The target was phosphohistidine phosphatase from Pseudomonadota.

Target sequence: MKRLTLLRHAKSSWGQPGLADHDRPLNQRGQHDAPLMARRLVTHDVRPSLIVTSSAKRARQTAKLLAREIGYPIEFMHTEKSLYLADPTTILEVIETQEDAFSDIIICCHNPGITDLANQLSGLAIDNVPTCGMVIITTDTDHWSEIASSARSFIGFDYPKKTQ

Starting nanobody (VHH) sequence: DVQLVESGGGLVQPGGSLRLSCAASGFNLDDYIMSWFRQAPGKEREFIGAIAWSSGTTYYADSEKGRFTISRDNSKNTLYLQMNSLRPEDTAVYYCAARPAGSESRLRRANYWGQGTLVTVSS

Structure prediction before any mutation:
């Protein structure tokens, strides 16, 4: 059995003129939401053996805050440049090439690609995965390369404002 | 040539202890994360835990909660797995693995695997 968590980066800042999109940091809301959602992730029994993040600063910061909260050392995170603003096909290719022995993986990246892929893998019609939102899916395949052609179970869709 | 060679497997009684070794050669471990995995008969390979070689920082799968300890000896380029309170369900082939730490460009380089060492827990 394998578990996949698709995580959209937390809320970012637009306030600095001259910064490239790639380099925009989290805002105060995003800095608050990431540890909150890390604690919620634990309630879903997610214990990642691997965290993979887009190279964008807002994604790396989200993953770093999440990792610190759940006790995952930041040295163990993978940064994957191809996840920056990736479409769902590219996100899926990254998942499919992961080492099969990592059975619990978190992918931190961007919309609309992450919403589109979550719907493709779950069969749901989620309108939008909000910032710091997560979609959790399990599969019984032995190989990440087979995730799209294998049976999958939707486990949960959670996000900062869902508690109400 | 990069090599990872596991040793120390064997037959052990339930409740016993065993220390596995993984000798590494052919590369500088400072830039690597070293990990232990196992594969029980008829099951997929599962992650046990890892150590970042340069810092010594460890991380464990939740299921092994305090029975297993990962360490390293930098002077011998050797990774260890200390297993205590062994149970029949710990019977598996145990593998060490190396993957590059850090940057995205290094994550596309080859991961290395040992050949495995068999641990059998039985009375």
């Amino acid at each position: 059995m394998k578990r996949l968590t698709l995580l959209r980066h937390a809320k970012s800042s637009w306030g600095q003129p001259g910064l490239a999109d790639h380099d925009r940091p989290l805002n105060q809301r995003g800095q608050h939401d990431a540890p909150l959602m890390a604690r919620r992730l634990v309630t879903h029994d997610v214990r990642p053996s691997l965290i993979v993040t887009s190279s964008a600063k807002r994604a790396r910061q989200t993953a770093k805050l999440l990792a610190r909260e759940i006790g995952y050392p930041i040295e163990f995170m993978h940064t994957e440049k191809s996840l920056y603003l990736a479409d769902p096909t590219t996100i899926l290719e990254v998942i499919e090439t992961q080492e099969d022995a990592f059975s619990d993986i978190i992918i931190c990246c961007h919309n609309p690609g992450i919403t589109d892929l979550a719907n493709q893998l779950s069969g749901l019609a989620i309108d939008n995965v909000p910032t710091c939102g997560m979609v959790i899916i399990t599969t019984d395949t032995d190989h990440w390369s087979e995730i799209a052609s294998s049976a999958r179970s939707f486990i949960g869709f959670d996000y900062p404002k869902k508690t109400q | 040539d990069v090599q990872l060679v596991e040793s120390g497997g064997g037959l052990v009684q339930p409740g016993g202890s065993l220390r596995l070794s993984c000798a590494a050669s052919g590369f500088n471990l400072d830039d690597y994360i070293m990990s232990w995995f196992r594969q029980a008969p008829g099951k997929e390979r599962e992650f046990i835990g890892a150590i970042a070689w340069s810092s010594g920082t460890t991380y464990y799968a939740d299921s092994e909660k305090g029975r297993f300890t990962i360490s390293r000896d930098n002077s011998k380029n050797t990774l260890y797995l200390q297993m205590n309170s062994l149970r029949p369900e710990d019977t598996a082939v145990y593998y060490c693995a190396a993957r590059p730490a850090g940057s995205e460009s290094r994550l596309r380089r080859a991961n290395y695997w040992g050949q495995g060492t068999l641990v059998t827990v039985s009375s």

All structures and binding changes were predicted by computation, not measured.

## Design 1: I51L

Binder Ile51 in CDR2 only grazed target Phe76. With I51L, the predicted interaction was essentially unaffected. Leucine made the same marginal contact, suggesting that this side chain contributed little to the interface. The starting sequence remained the parent sequence.

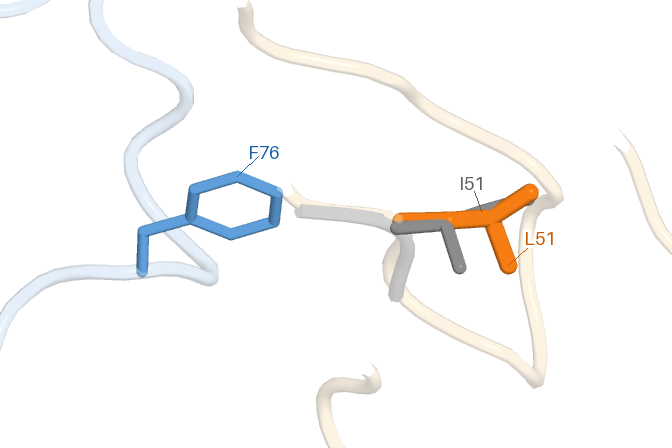
I51L beside target Phe76, with the old side chain gray, the new one orange and the target blue. Only one of the repeated predictions is pictured each time, with dashes for its possible hydrogen bonds; the text follows the consensus of the predictions, so the two can differ.

## Design 2: A52W

Binder Ala52 in CDR2 rested against target Phe76. The A52W binder was a far weaker predicted hit than the parent sequence. It could not be placed reliably on the target, possibly because the indole ring was too bulky for the space.

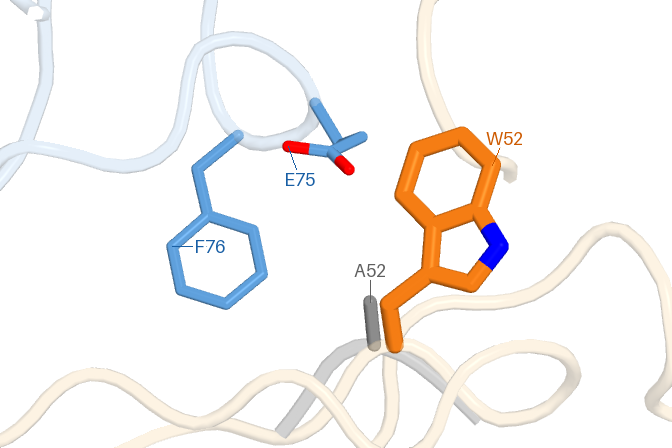
A52W with target Glu75 and Phe76.

## Design 3: A52L+G102R

Binder Ala52 contacted target Phe76, while Gly102 in CDR3 skimmed target Glu75, Met77 and Thr79. Predicted binding was about unchanged, and neither mutation was retained. Leu52 lay against target Glu75 and Phe76, but Arg102 found no stable partner, and binder Ser55 and Thr57 lost their hydrogen bonds to Glu75. Gains and losses may have cancelled.

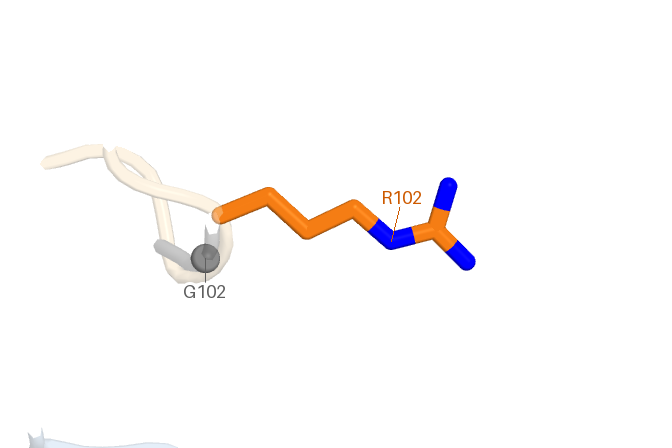
G102R, with no target residue near enough to draw.

## Design 4: Y59W

Binder Tyr59 in CDR2 hydrogen-bonded to the target's Pro48 backbone and covered its Gly71, Tyr72, Pro73 and Phe76. Under Y59W, the modelled interaction was largely unaffected, so tyrosine stayed. Tryptophan preserved these contacts and reached target Arg47, suggesting that another hydrogen-bonding aromatic could serve. Binder Phe47 gained a backbone hydrogen bond with target Ala101, while binder Thr57 lost its bond to target Glu75.

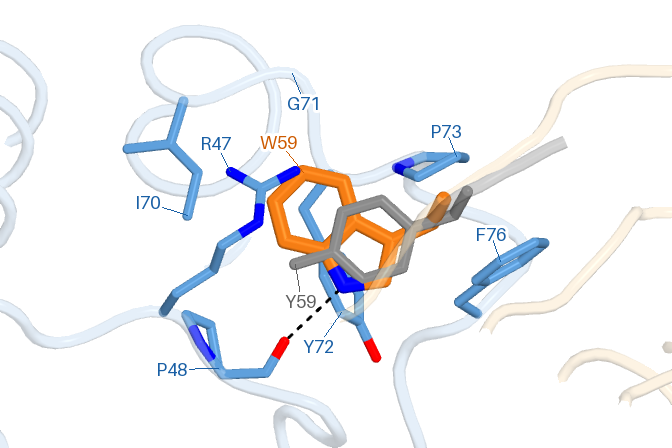
Y59W with target Arg47, Pro48, Ile70 to Pro73, and Phe76.

## Design 5: R99K

Binder Arg99 in CDR3 hydrogen-bonded to the target's Phe76 backbone and leaned on its Phe102. R99K gave a much weaker predicted hit than the parent sequence, with no dependable binding orientation. Since lysine kept the charge, arginine's reach or hydrogen-bonding geometry probably mattered.

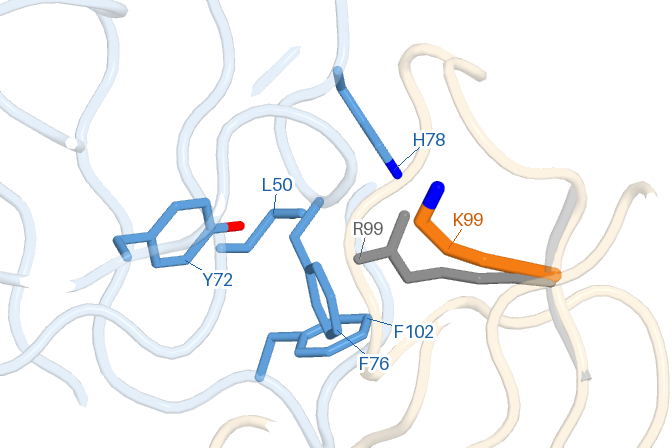
R99K overlaid on the parent pose, with target Leu50, Tyr72, Phe76, His78 and Phe102.

## Design 6: N111L

Binder Asn111 in CDR3 had no consistent target contact. Predicted binding was greatly improved by N111L, which entered the parent sequence. Leucine settled against target Glu99 and Phe102, probably burying nonpolar surface that asparagine had left unused. Binder Tyr59 also gained a hydrogen bond to target Arg47, although binder Arg45, Thr57 and Trp113 lost contacts.

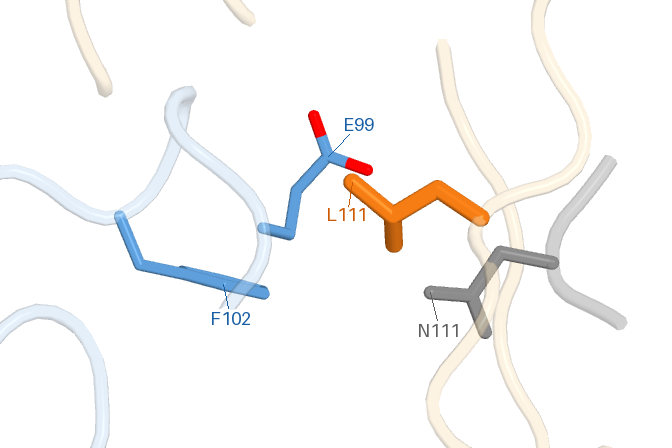
N111L with target Glu99 and Phe102.

## Design 7: Y59K+E104D

Binder Tyr59 hydrogen-bonded to target Arg47 and Pro48 and covered the patch around Pro73. Glu104 in CDR3 brushed target Thr79 and Lys81. With both mutations, the computed interaction was strongly disfavoured. Lys59 retained only target Tyr72, Pro73 and Phe76, the binder shifted, and contacts elsewhere were lost. Asp104 stayed peripheral, making the loss of tyrosine the likelier cause, though it was not isolated.

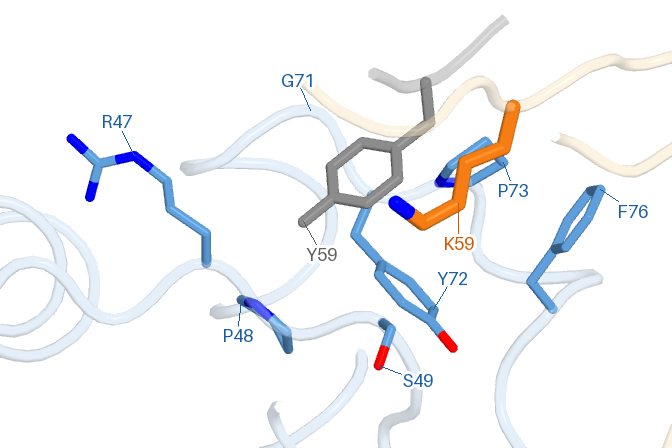
Y59K with target Arg47 to Ser49, Gly71 to Pro73, and Phe76.

## Design 8: R109P

Binder Arg109 in CDR3 lay against target His78. The R109P binder was a stronger predicted hit than the parent sequence and replaced it. Proline contacted target Leu50 as well as His78, while binder Arg108 gained a hydrogen bond to the target's Thr97 backbone and a salt bridge with its Glu99. The ring may have steadied the loop while adding nonpolar contact.

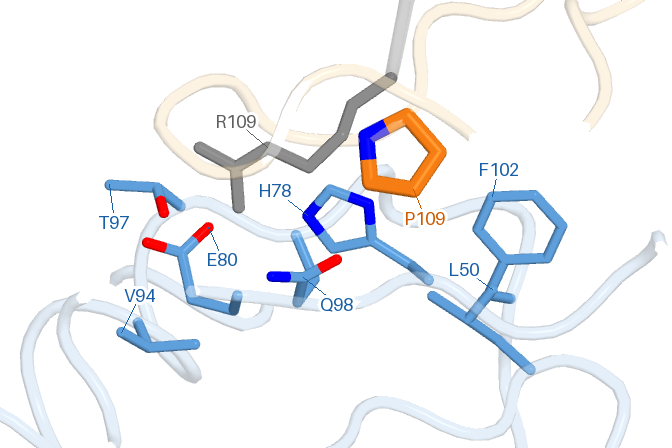
R109P with target residues including Leu50, His78 and Thr97.

## Design 9: A52L+R108K

Binder Ala52 now touched target Glu75, and Arg108 in CDR3 engaged target Thr97, Gln98 and Glu99. Modelled binding was improved, and both mutations were carried forward. Leu52 spanned target Glu75 and Phe76, whereas Lys108 kept only target Gln98. Binder Leu107 gained a backbone hydrogen bond to target Glu80 and framework packing increased, although binder Ser55 lost its bond to Glu75. Better packing plausibly outweighed the polar losses, but neither mutation could be credited alone.

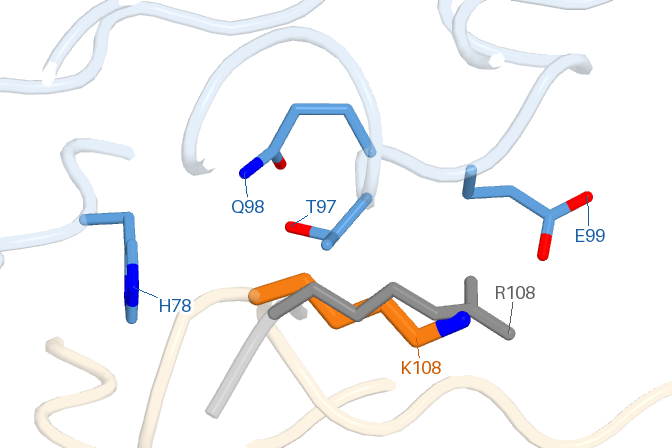
R108K with target His78, Thr97, Gln98 and Glu99.

## Design 10: Y59L+R106L

Binder Tyr59 bridged target Arg47, Pro48 and the Pro73 patch, while Arg106 in CDR3 grazed target Glu80. With this pair, the predicted interaction was heavily disfavoured. Leu59 lost target Arg47, Pro48 and Gly71, and binder Tyr60 lost its backbone bond to Arg47. Leu106 only skimmed target Glu80 and Ser82, so the smaller, nonpolar residue at position 59 was the more probable cause.

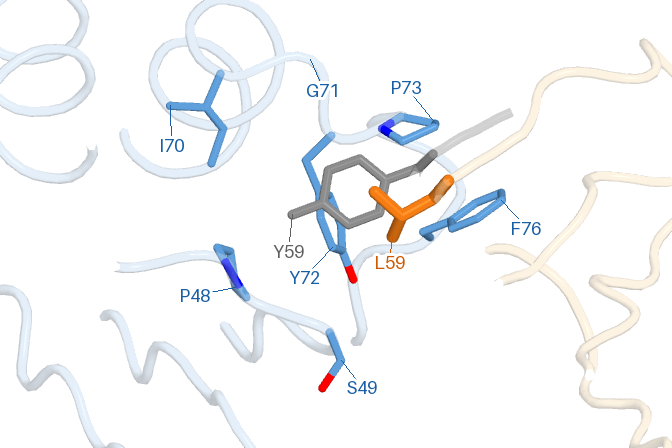
Y59L with target Pro48, Ser49, Ile70 to Pro73, and Phe76.

## Design 11: A101R

Binder Ala101 in CDR3 lightly touched target Glu75. A101R gave a predicted hit comparable to the parent sequence and was not retained. Despite the nearby acid, arginine formed no lasting contact and may have faced solvent. Binder Lys108 gained contact with target Thr97, while binder Gly102 lost its backbone bond to Glu75.

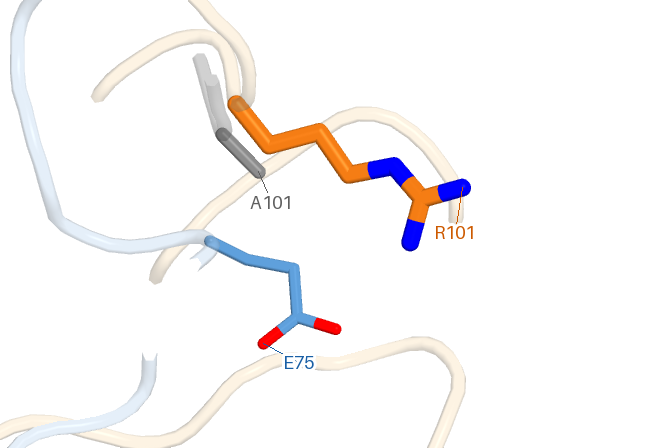
A101R with target Glu75.

## Design 12: R106T

Binder Arg106 scarcely reached target Glu80. Computed binding was essentially unchanged by R106T, and arginine stayed. Threonine made equally slight contact, suggesting that the positive charge added little here.

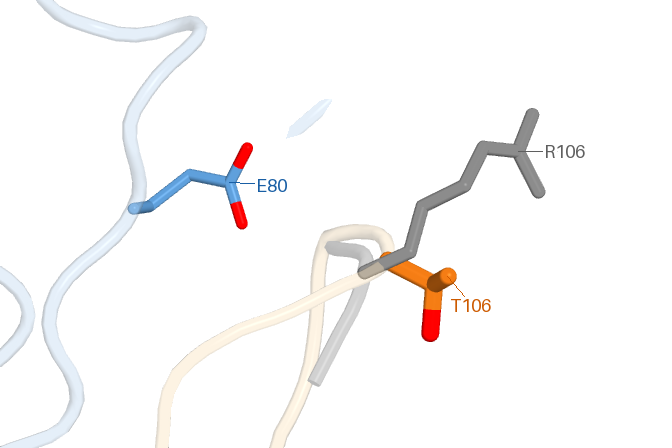
R106T with target Glu80.

## Design 13: L111R

Binder Leu111 sat against target Glu99 and Phe102. Under L111R, the modelled interaction was strongly disfavoured. Arginine touched both residues but formed no salt bridge. Binder Leu107 lost its backbone bonds to target Glu80 and Gln98, and binder Lys108 also lost Gln98. A long, charged side chain in this partly nonpolar site probably disturbed the loop.

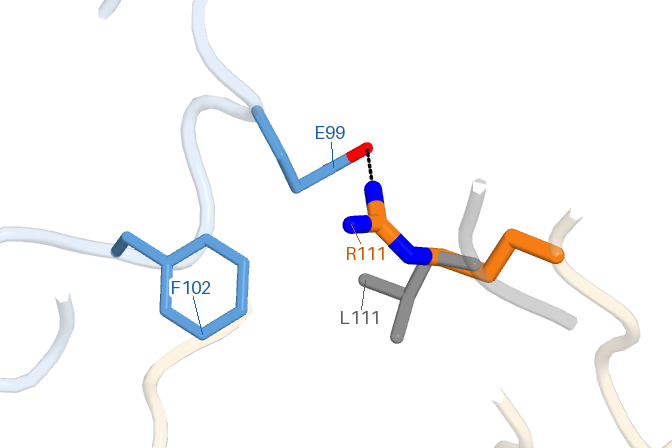
L111R with target Glu99 and Phe102.

## Design 14: Y59F+L111I

Binder Tyr59 hydrogen-bonded to target Arg47 and Pro48, and binder Leu111 contacted target Glu99 and Phe102. The double mutant was a far weaker predicted hit than the parent sequence. Phe59 kept most of the packing but lost the hydrogen bonds, and Ile111 no longer reached Glu99. The missing hydroxyl, the altered branching or both could have been responsible.

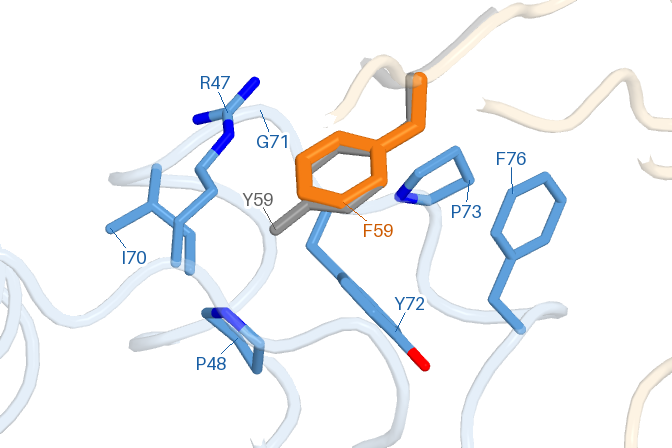
Y59F with target Arg47, Pro48, Ile70 to Pro73, and Phe76.

## Design 15: S103G

Binder Ser103 in CDR3 made backbone hydrogen bonds with target His78 and Thr79. Predicted binding was about unchanged by S103G, and serine stayed. Glycine only brushed target Met77 to Thr79, and binder Lys108 and Trp113 also lost contacts. The contacts did not explain why this cost so little.

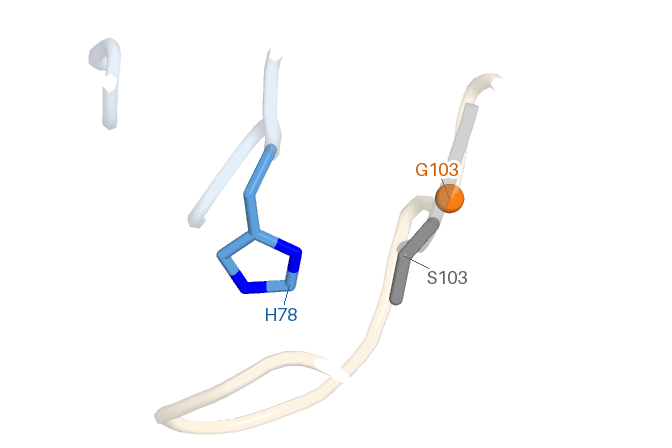
S103G with target His78.

## Design 16: L52D

Binder Leu52 lay across target Glu75 and Phe76. With L52D, the computed interaction was sharply disfavoured. Aspartate lost Phe76 and placed a negative charge beside Glu75, probably combining repulsion with poorer hydrophobic packing.

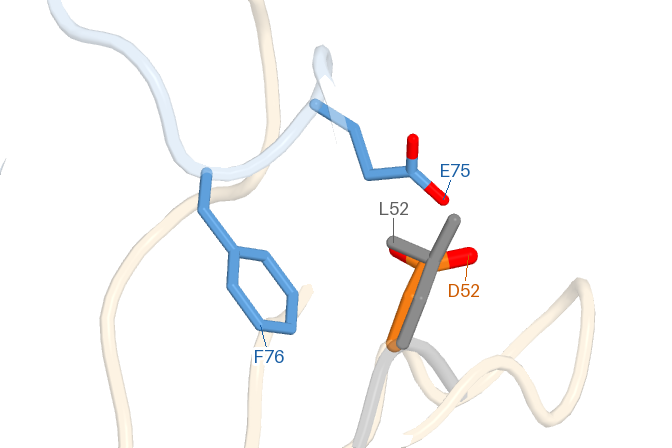
L52D with target Glu75 and Phe76.

## Design 17: T57F

Binder Thr57 in CDR2 rested on target Pro73. T57F gave a weaker predicted hit than the parent sequence. Phenylalanine merely grazed target Pro73 and Phe76, suggesting that the ring could not settle where threonine had fitted. A new hydrogen bond from binder Ser103 to the target's Thr79 backbone apparently did not compensate.

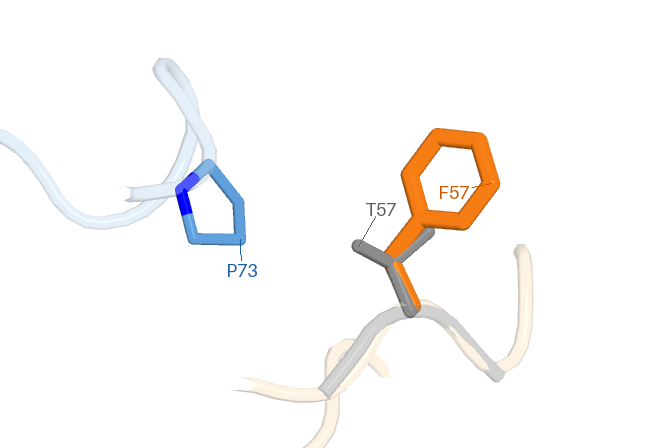
T57F with target Pro73.

## Final sequence and target preferences

The best design carried A52L+R108K+R109P+N111L. It had a confidently modelled interface and was predicted to bind far better than the starting sequence.

Final sequence: DVQLVESGGGLVQPGGSLRLSCAASGFNLDDYIMSWFRQAPGKEREFIGAILWSSGTTYYADSEKGRFTISRDNSKNTLYLQMNSLRPEDTAVYYCAARPAGSESRLKPALYWGQGTLVTVSS

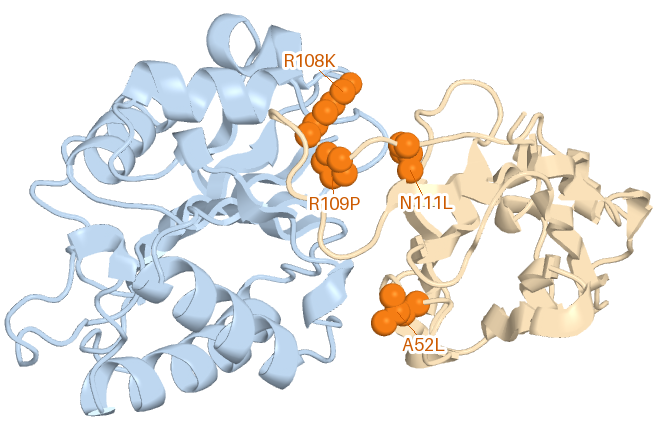
The final complex, with the target pale blue, the binder pale orange and the mutated side chains as orange spheres.

In the binder's CDR2, the predictions favoured a hydrogen-bonding aromatic, tyrosine or tryptophan, at position 59, spanning target Arg47, Pro48 and the Pro73 patch. Leucine suited position 52 against target Phe76, and compact threonine suited position 57.

In CDR3, they favoured arginine at 99 for the target's Phe76 backbone, proline at 109 against target Leu50 and His78, and leucine at 111 against target Glu99 and Phe102. Much of the intervening loop bonded through its backbone, and positions 101, 103 and 106 tolerated the single mutations tried without benefit. Framework residues Phe37, Glu44, Phe47 and Asp62 also contacted the target but were never varied.

The predictions argued against tryptophan or an acid at binder position 52, a bulky ring at 57, lysine at 99 and arginine at 111. Lysine, leucine and phenylalanine at 59 also appeared unfavourable, although each was tested only alongside another mutation.